Which residues suit a binder for a Cof-type HAD hydrolase?

What does a binder meet on this target? The most distinctive residue of the site is a tyrosine, a broad aromatic ring with a polar tip, set among helices that also carry several acidic side chains. The target is a hydrolase of the Cof subfamily, in subfamily IIB of the haloacid dehalogenase (HAD) superfamily, and the sequence may be one domain of it.

Target sequence: MVYRLLALDIDGTLLSSNNRLDRQTKDAIQYAQKKGVIVTLVSERHFHSAAKVARALRLTKPIITHSGAFVSSSMDDPVYTSKIDHSVLMQLAEFLETYPCQIQMSHERLSISNRPHQKNLIAKMTIGMNEPLFYPVTYVDSLSQYLLENYEGATDVKVKLQDTKVVDDLEHALSDYFPSIDAWRTAPDSLTLVRQGTSKFNGLLFFAGQLGIPLHEIVAVGDGIEDTEMIEKCGLGVATRNAPADVKAKADWVTRSNDMDGVAYMVREVFRKQIRVH

The binder is a helical miniprotein of 94 residues.

Starting binder: MSKKRRRRRKKLYARAFEAIIALLIRSASKKNKKERRELKKIFREVKRNKRGYSVRLLKRLIKIAKKSFDNPRFIKFVIKQLRRMIRRVLRERR

Predicted structure:
Amino acid sequence: MVYRLLALDIDGTLLSSNNRLDRQTKDAIQYAQKKGVIVTLVSERHFHSAAKVARALRLTKPIITHSGAFVSSSMDDPVYTSKIDHSVLMQLAEFLETYPCQIQMSHERLSISNRPHQKNLIAKMTIGMNEPLFYPVTYVDSLSQYLLENYEGATDVKVKLQDTKVVDDLEHALSDYFPSIDAWRTAPDSLTLVRQGTSKFNGLLFFAGQLGIPLHEIVAVGDGIEDTEMIEKCGLGVATRNAPADVKAKADWVTRSNDMDGVAYMVREVFRKQIRVH
Amino acid sequence: MSKKRRRRRKKLYARAFEAIIALLIRSASKKNKKERRELKKIFREVKRNKRGYSVRLLKRLIKIAKKSFDNPRFIKFVIKQLRRMIRRVLRERR
């Protein structure tokens, strides 16, 4: 079997628990690239943050970012975007503002967040959303009022609820009343909202389609629930050992953990006997 | 406010209203086909910009909304949106 595309999650997969990119991993990725394998990233990170990892790995092709909502080599000329339409976003913001929550809307260039209800919540919410603060965040009193003057859509909306008792209520309401939105629980008190059909897998599928690469020639590596679809549907689905049991059950292979060079190990095992791809 | 900003804001409110009607159509009782057909006719008339929103239409939509959704918080949200639209219509007639 010849694999032409290697798709890698970043957090919990490519990076160690200390957010480090180990030399062994860099060397393994360069090895795959020298064999002619296209390497890309498939990440929930915004583009600016993910691009730093892509540069450290010397990747030359577009990367899939914002949980599949933004596929690009650069900030300015995306191959693919999937954004919540502004009119939907306006309704969504007004509805979310009826809950006691922090709301962060993002697109490729910046995020806009409402001010937290409690002191010091901003620092906790930014860190608790699993994203380093590399990326400008503008704070406003009301997102729905901000949207009256700012007409861009959003790649995603992240919501952190102060009262976890109402998370299920919000999740059900979004499912019932916002059919153009997909939402999932990212933490006990947090939801991520995207345009319906936005996923890491769908971003990868679009990118691979542009290259003429069928799913059976793709190796997908991940550790999270958001990675499950690409792990299940690609030709070789690989989970790191640190992944939840449900994700590992869907994988064709469970490699070592992210702290034990799991990506480096699996890449060398998969590509060592493979002929160079042209 | 510039003409471009005013035009965009007017379109924004029109699209928000269309979204509310679409939700009511989707959520109306499955056994109430007559009400659903009426809502679809209203949606087409509004979308064709025949006359924007009337106070009578908006008050009728409030009555429908109260019985169309299972979530009390969402009902209050929709009614608040519709009442805001009524206030806007009344201001514009002055």
């Amino acid at each position: 079997m010849v694999y032409r595309l290697l798709a890698l999650d970043i957090d919990g997969t490519l990076l160690s628990s200390n957010n480090r990119l180990d030399r062994q991993t860099k060397d393994a990725i360069q090895y795959a690239q020298k064999k002619g394998v296209i390497v890309t990233l498939v990440s929930e990170r915004h583009f600016h943050s993910a691009a730093k990892v892509a540069r450290a790995l010397r990747l030359t092709k577009p990367i899939i970012t914002h949980s599949g909502a933004f596929v690009s080599s650069s900030m300015d000329d995306p191959v693919y975007t999937s954004k919540i339409d502004h009119s939907v976003l306006m309704q969504l913001a007004e509805f979310l503002e009826t809950y006691p929550c922090q709301i962060q809307m993002s697109h490729e260039r910046l995020s806009i967040s409402n001010r937290p209800h409690q002191k010091n919540l901003i620092a906790k919410m930014t860190i608790g959303m699993n994203e380093p603060l590399f990326y400008p965040v503008t704070y406003v009193d009301s997102l729905s009022q901000y949207l009256l003057e700012n007409y861009e859509g959003a790649t995603d909306v992240k919501v952190k609820l102060q009262d976890t008792k109402v998370v299920d209520d919000l999740e059900h309401a979004l499912s019932d009343y916002f059919p153009s939105i997909d939402a999932w629980r990212t933490a006990p008190d947090s939801l991520t909202l995207v345009r319906q059909g936005t996923s890491k897998f769908n971003g990868l599928l679009f990118f691979a389609g542009q290259l003429g690469i069928p799913l059976h020639e793709i190796v997908a590596v991940g550790d999270g629930i958001e990675d499950t679809e690409m792990i299940e549907k690609c030709g070789l689905g690989v989970a790191t050992r640190n992944a939840p049991a449900d994700v590992k059950a869907k994988a064709d292979w469970v490699t070592r953990s992210n702290d034990m060079d799991g990506v480096a190990y699996m890449v060398r095992e998969v590509f060592r006997k493979q002929i160079r791809v042209h | 406010m510039s003409k471009k900003r005013r035009r965009r804001r007017k379109k924004l409110y029109a699209r928000a209203f269309e979204a509310i009607i679409a939700l009511l159509i989707r959520s109306a009782s499955k056994k109430n086909k007559k009400e659903r057909r009426e809502l679809k006719k209203i949606f087409r008339e509004v979308k064709r910009n025949k006359r924007g929103y009337s106070v009578r239409l908006l008050k009728r939509l409030i009555k429908i909304a109260k019985k169309s959704f299972d979530n009390p918080r969402f009902i209050k949200f929709v009614i608040k949106q519709l009442r805001r639209m009524i206030r806007r219509v009344l201001r514009e007639r002055r």

The tyrosine is the target's Tyr177. In the starting model, the binder's Leu23, Phe69 and Phe74 lie against it. Nearby, binder Phe77 covers the target's Glu94 and Phe95, and binder Arg84 pairs with Glu94. At the far end of the binder's first helix, Arg5 and Arg9 pair with the target's Glu149. Every structure and every change in binding described here is a computational model's prediction; none has been observed in an experiment.

Each mutant below is compared with the incumbent, the best design so far, which at first is the starting binder.

1. With respect to the target, is a mutant carrying Arg15 to Leu and Leu23 to Val predicted to improve on the incumbent? Both positions are on helix 1, where Arg15 rests against the target's Ser87 and Leu23 against Tyr177. No, it is predicted to be a large step backward, and the incumbent stays. The model no longer settles on a placement for the binder, so there are no new contacts to read. Leucine lacks arginine's charge and valine is smaller than leucine, but the pair can't be separated.

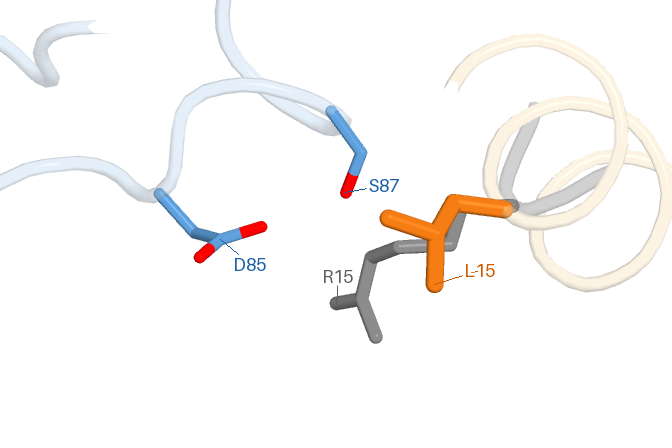
Arg15 to Leu laid onto the earlier design's pose, near target Asp85 and Ser87, with the old side chain gray, the new one orange and the target blue. In every panel, a dashed line is a polar contact in that particular model; a bond that most other predictions lack is treated as absent in the text.

2. Is the mutant with Arg5 to Lys and Ser27 to Lys worth ordering: does it bind better or worse than the incumbent? Arg5 forms a salt bridge with the target's Glu149, while Ser27, further along helix 1, only grazes Tyr177. Better, by prediction, and it becomes the incumbent. Lys5 keeps the salt bridge and also lies along Glu149; Lys27 sits at the edge of Asp176 and Tyr177. An added positive charge near Asp176 may help, though neither change is tested alone.

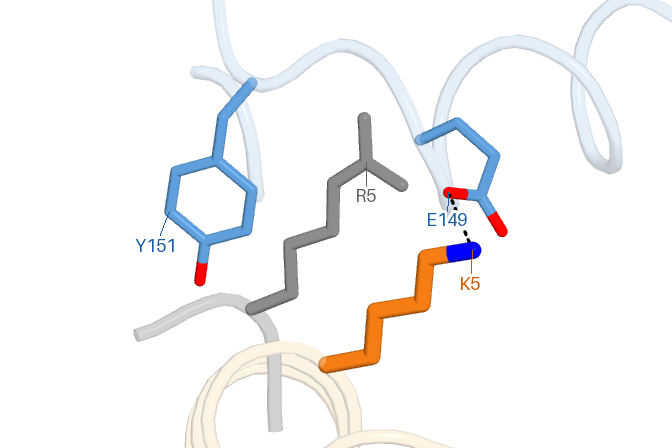
Arg5 to Lys, with target Glu149 and Tyr151.

3. Suppose someone swaps in Asp for Ala19. Is that an upgrade? Ala19, on helix 1, has only a marginal contact with the target's Gln91. Yes, an upgrade in predicted binding, and this mutant is the new incumbent. Asp19 hydrogen-bonds to Gln91 and lies against it, and binder Tyr13 now reaches the target's Leu148. The likely reason is polarity: a carboxylate can hydrogen-bond with glutamine, and alanine's methyl group can't.

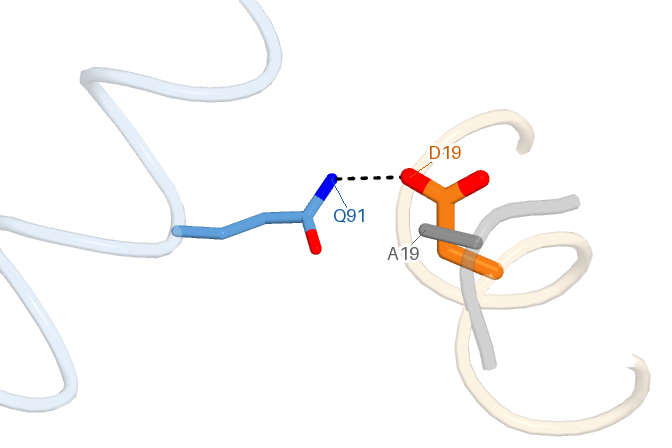
Ala19 to Asp, with target Gln91.

4. In which direction does binding move with Tyr13 to Arg and Phe77 to Ile together? Tyr13, on helix 1, touches the target's Leu148; Phe77, on helix 4, covers Gln91, Glu94 and Phe95. Downward, the model predicts, so the incumbent stays. Arg13 finds no lasting partner, and Ile77 touches Glu94 and Thr98 but loses Gln91 and Phe95. Asp19 also loses its hydrogen bond to Gln91, while binder Asn71 gains contacts with Phe95 and Tyr177. Both changes remove an aromatic ring, which may be the cost, but the blame can't be divided.

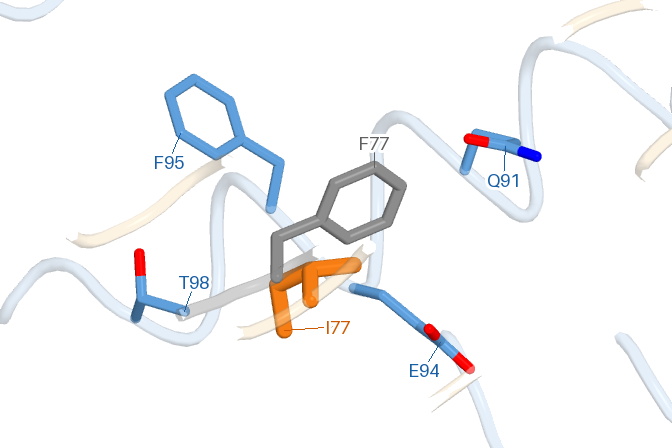
Phe77 to Ile, with target Gln91, Glu94, Phe95 and Thr98.

5. If you try Lys5 to Glu with Leu12 to Gln, what outcome do you anticipate? Lys5 holds its salt bridge with the target's Glu149, and Leu12, on the same helix, nestles among His86, Ser87 and Met90. A steep decline, according to the prediction; the incumbent is unchanged. Glu5 now faces Glu149 with the same charge. Gln12 gains a hydrogen bond to His86 and touches Tyr151, but leaves Ser87 and Met90. Repulsion between the two acids is a plausible cause, though the glutamine may share in it.

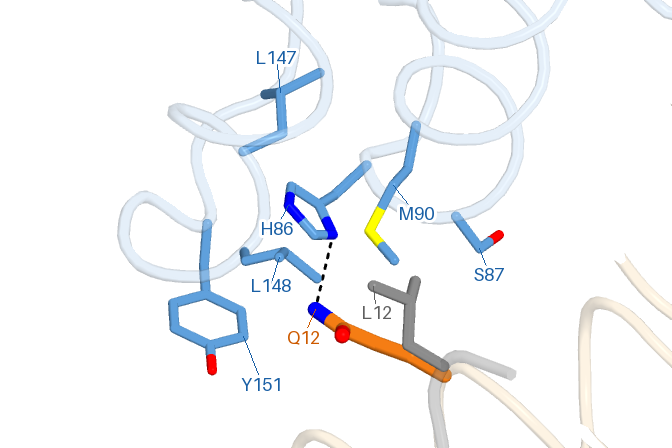
Leu12 to Gln, with target His86, Ser87, Met90, Leu147, Leu148 and Tyr151.

6. Is a mutant with Arg73 to Pro and Phe74 to His predicted to improve on the incumbent? These neighbors sit on helix 4. Arg73's side chain hydrogen-bonds to the backbone of the target's Thr98 and rests on Thr98 and Tyr99; Phe74 lies against Phe95, Tyr177 and Phe178. No, it is predicted to be far worse, and the incumbent holds. The binder's placement is lost in the model. Proline has no polar side chain to replace arginine's hydrogen bond, and histidine is more polar than phenylalanine, so either change could contribute.

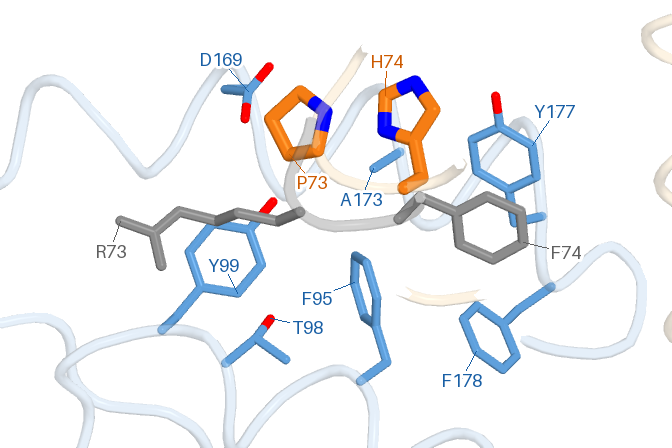
Arg73 to Pro and Phe74 to His, with target Phe95, Thr98, Tyr99, Asp169, Ala173, Tyr177 and Phe178.

7. Does the mutant with Phe69 to Gly and Phe74 to Leu bind better or worse? Phe69, in a loop, lies on the target's Tyr177, and Phe74 touches Phe95, Tyr177 and Phe178. Worse, by prediction, so the incumbent remains. Gly69 has no stable contact, while Leu74 still meets Phe95 and Tyr177 and adds Ala173. Asp19 and Ile20 now reach Tyr177, but Arg9 lets go of Leu148 and Glu149. Losing two aromatic rings beside Tyr177 probably matters, without showing which matters more.

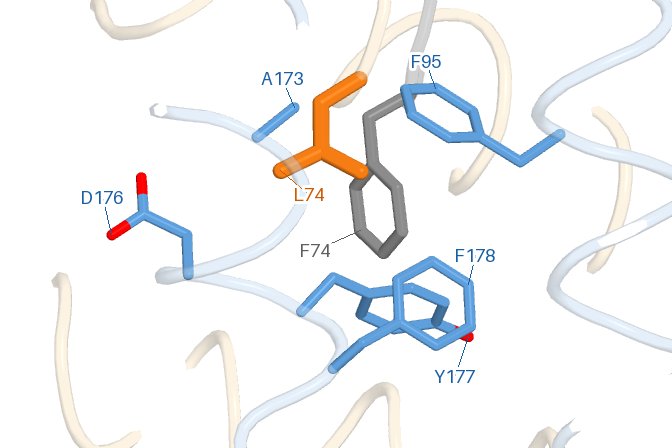
Phe74 to Leu, with target Phe95, Ala173, Asp176, Tyr177 and Phe178.

8. Suppose someone swaps in Tyr for Arg8. Is that an upgrade? Arg8, on helix 1, rests on the target's Tyr151. No, more of a wash: predicted binding is about the same, and the incumbent is kept. Tyr8 stays on Tyr151 and adds packing and a hydrogen bond with His86, while Tyr13 loses Leu148. The gains and the loss, including that of arginine's charge, may roughly cancel.

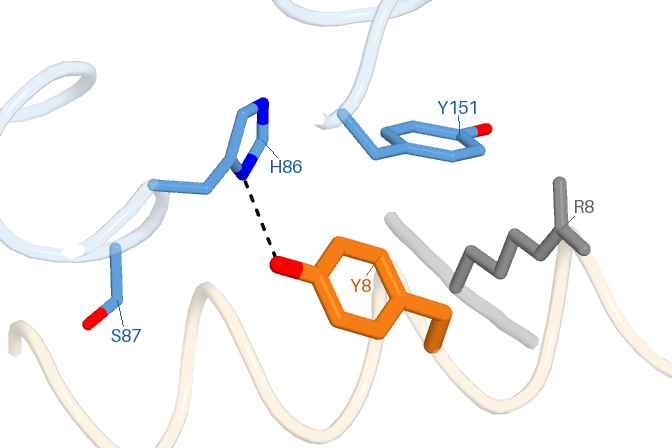
Arg8 to Tyr, with target His86, Ser87 and Tyr151.

9. What direction does binding take when Arg8 to Tyr, Arg9 to Phe and Arg73 to His arrive together? Arg8 touches the target's Tyr151, Arg9 touches Leu148 and pairs with Glu149, and Arg73 holds Thr98 and Tyr99. Upward, in the model's estimate, and this mutant becomes the incumbent. Tyr8 bonds to His86 and to the backbone of Ser87; Phe9 spreads over His86, Leu148 and Tyr151; His73 keeps its place on Thr98 and Tyr99, hydrogen bonding included. Asp19 trades its bond to Gln91 for packing on Tyr177. Since Arg8 to Tyr alone changes little, the gain probably needs one or both of the others, perhaps the aromatic ring at position 9.

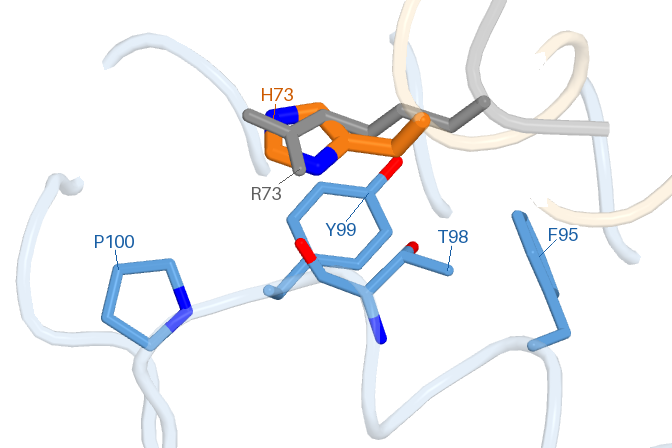
Arg73 to His, with target Phe95, Thr98, Tyr99 and Pro100.

10. If you try Phe77 to Asn, what do you anticipate? In the incumbent, Phe77 on helix 4 touches the target's Gln91, Glu94, Phe95 and Tyr177. A large decline is predicted, and the incumbent stays. The model finds no dependable placement for this mutant. Asparagine is small and polar, a poor substitute for a ring lying beside two other aromatics.

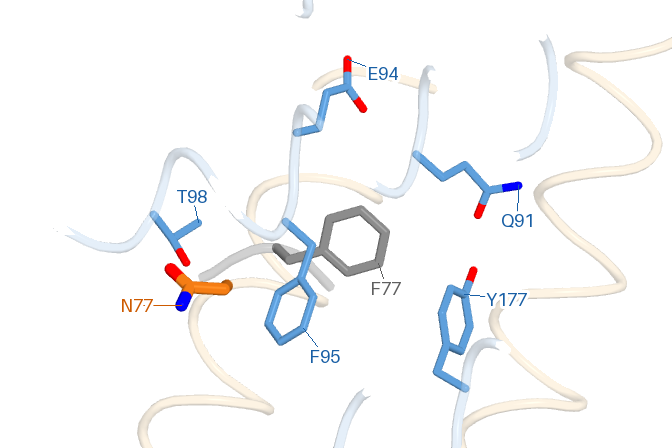
Phe77 to Asn laid onto the earlier design's pose, with target Gln91, Glu94, Phe95, Thr98 and Tyr177.

11. Is Phe77 to Met, which keeps a sizeable nonpolar side chain, predicted to improve on the incumbent? The old ring has the same four neighbors: Gln91, Glu94, Phe95 and Tyr177. No, it is again predicted to be much worse, and the incumbent is retained. The placement dissolves here too. Because methionine is greasy but not aromatic, the ring itself seems to be what counts.

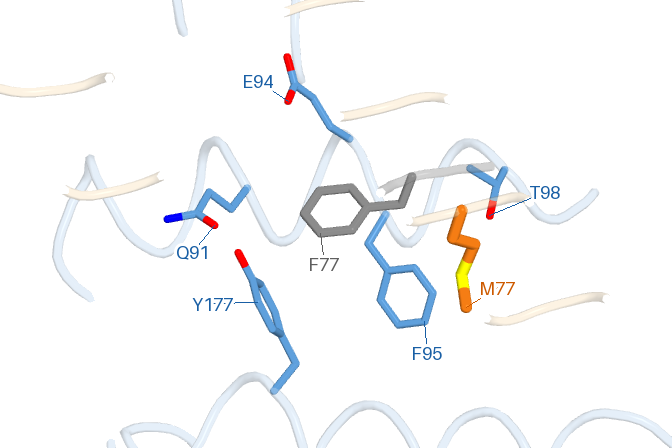
Phe77 to Met laid onto the earlier design's pose, with target Gln91, Glu94, Phe95, Thr98 and Tyr177.

12. Would you order a mutant with Leu23 to Gly, His73 to Trp and Phe77 to Ala? Leu23 lies on the target's Tyr177, His73 hydrogen-bonds with Thr98 and touches Tyr99, and Phe77 covers its usual four residues. Worse, and by a wide margin in the prediction; the incumbent stands. No reliable pose remains. Losing the ring at 77 may be enough by itself, given the two previous mutants, so the other changes can't be judged.

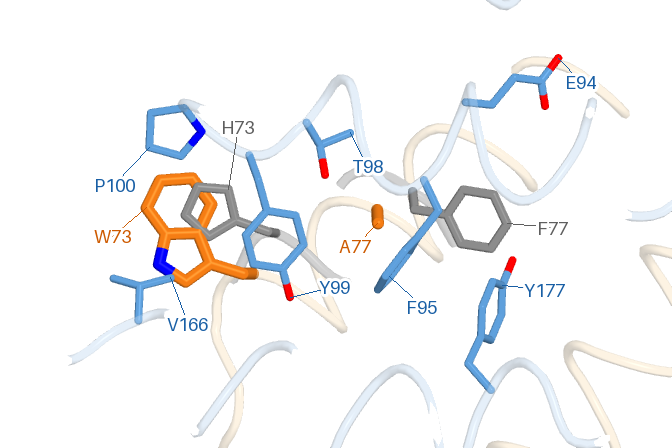
His73 to Trp and Phe77 to Ala, with target Glu94, Phe95, Thr98, Tyr99, Pro100, Val166 and Tyr177.

13. Suppose someone swaps in Ile for His73 and nothing else. Is that an upgrade? His73 hydrogen-bonds with the target's Thr98 through both its backbone and its side chain, and rests on Thr98 and Tyr99. No, a severe downgrade in predicted binding, leaving the incumbent in place. Ile73 touches only Tyr99, and both bonds to Thr98 vanish. Isoleucine's side chain is nonpolar and can't replace the histidine's hydrogen bond, which likely explains much of the loss.

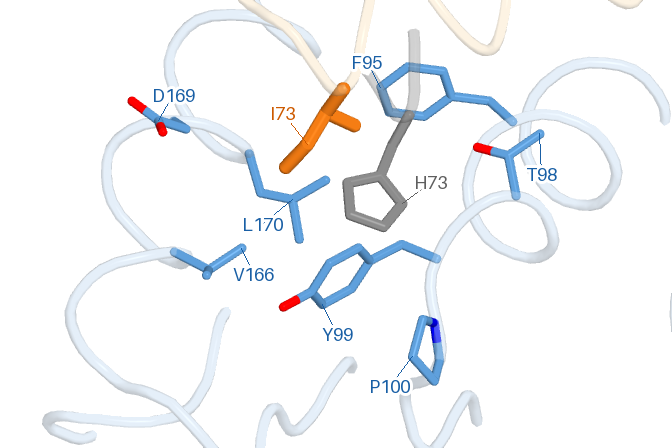
His73 to Ile, with target Phe95, Thr98, Tyr99, Pro100, Val166, Asp169 and Leu170.

14. Which way does binding go with Arg84 to Gly? Arg84, on helix 4, forms a salt bridge with the target's Glu94. Downward, the model predicts, and the incumbent stays. Gly84 touches nothing lasting, and Tyr8 also loses Tyr151 and the backbone of Ser87. The simplest reading is that Glu94 loses a positively charged partner.

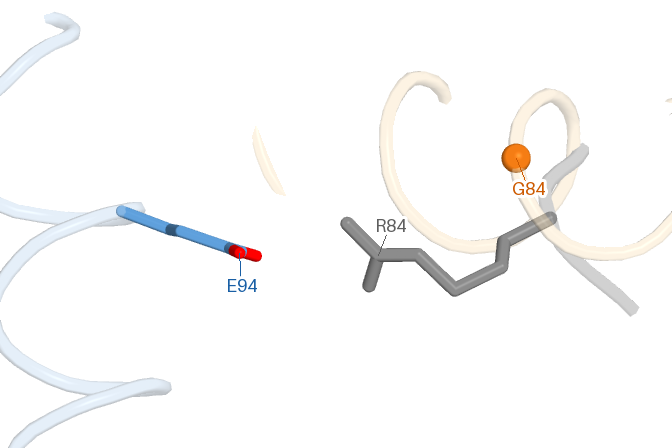
Arg84 to Gly, with target Glu94.

15. If you try Phe9 to His, Leu12 to Phe and Leu23 to Tyr together, what follows? All three are on helix 1: Phe9 covers the target's His86, Leu148 and Tyr151, Leu12 touches Ser87 and Met90, and Leu23 lies on Tyr177. A sharp decline is expected, and the incumbent is kept. His9 retains only Leu148, with a hydrogen bond to its backbone; Phe12 adds Gln91; Tyr23 adds a hydrogen bond to the backbone of Tyr177. New contacts don't rescue the design. Histidine's smaller, more polar ring may be one cost, but nothing isolates it.

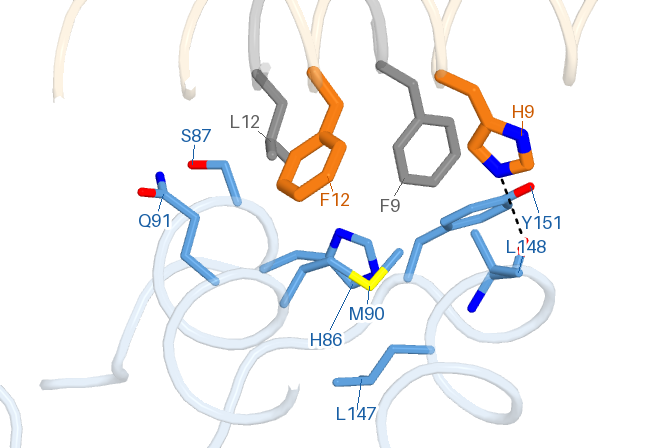
Phe9 to His and Leu12 to Phe, with target His86, Ser87, Met90, Gln91, Leu147, Leu148 and Tyr151.

16. Is Arg84 to Lys, which preserves the charge, predicted to improve on the incumbent? Arg84 pairs with the target's Glu94. No, it is predicted to be a step backward, so the incumbent remains. Lys84 still forms the salt bridge, and the contacts don't explain the drop.

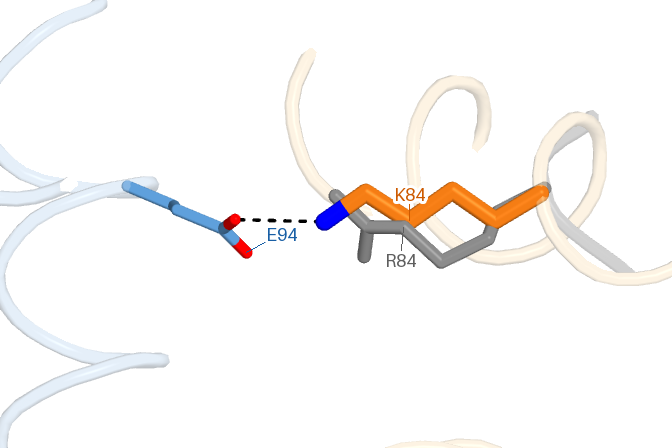
Arg84 to Lys, with target Glu94.

17. Does Leu12 to Ile bind better or worse? Leu12 touches the target's Ser87 and Met90. Neither: predicted binding is about the same, and the incumbent is not replaced. Ile12 keeps Ser87 but loses Met90. The two side chains are alike in size and greasiness, which fits the small effect.

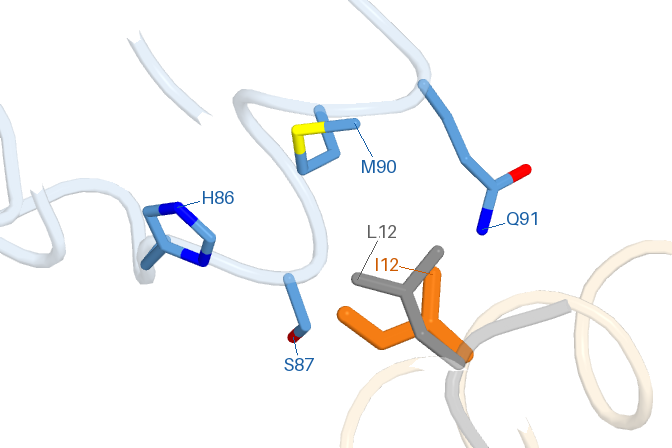
Leu12 to Ile, with target His86, Ser87, Met90 and Gln91.

Which design leads at the end? It is the mutant that brings in Tyr8, Phe9 and His73, on top of the earlier Lys5, Asp19 and Lys27. It is predicted to bind far better than the starting binder.

Final binder: MSKKKRRYFKKLYARAFEDIIALLIRKASKKNKKERRELKKIFREVKRNKRGYSVRLLKRLIKIAKKSFDNPHFIKFVIKQLRRMIRRVLRERR

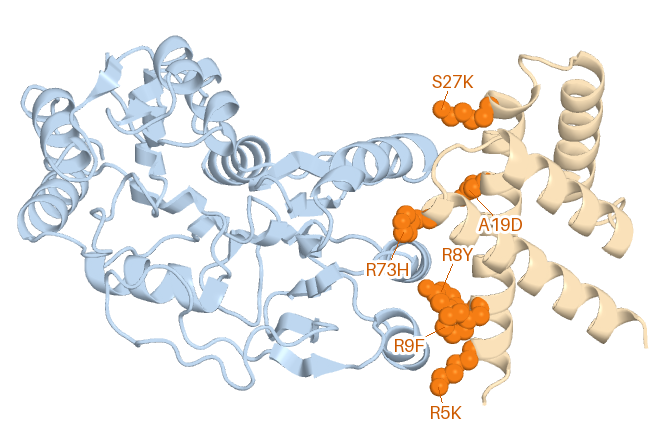
The whole final complex, target pale blue and binder pale orange, with side chains that differ from the start shown as orange spheres.

So what does this target want from a binder? The predictions most clearly favor phenylalanine at position 77, against the target's Gln91, Glu94, Phe95 and Tyr177: Asn and Met each fail there alone, and Ile and Ala appear only in losing combinations. Position 73 favors a side chain that can hydrogen-bond with Thr98. Arg and His both serve, while Ile alone is very costly. Position 84 favors arginine facing Glu94, and even lysine is predicted to be weaker.

On helix 1, Asp19 helps on its own. Position 12 accepts Leu or Ile, while Gln and Phe occur only in losing groups. Position 8 tolerates Arg or Tyr. A positive charge at 5 suits Glu149, and Glu there is best avoided, though it was tried only alongside another change. Phe9 and Lys27 belong to winning groups, so their separate worth is unproven. Leu23 and Phe74, both against Tyr177, are best left alone, since every replacement so far sits in a losing group. Overall, the predictions favor aromatic and greasy side chains around Tyr177 and Phe95, positive charge opposite the acids, and no loss of the hydrogen bonds at Thr98.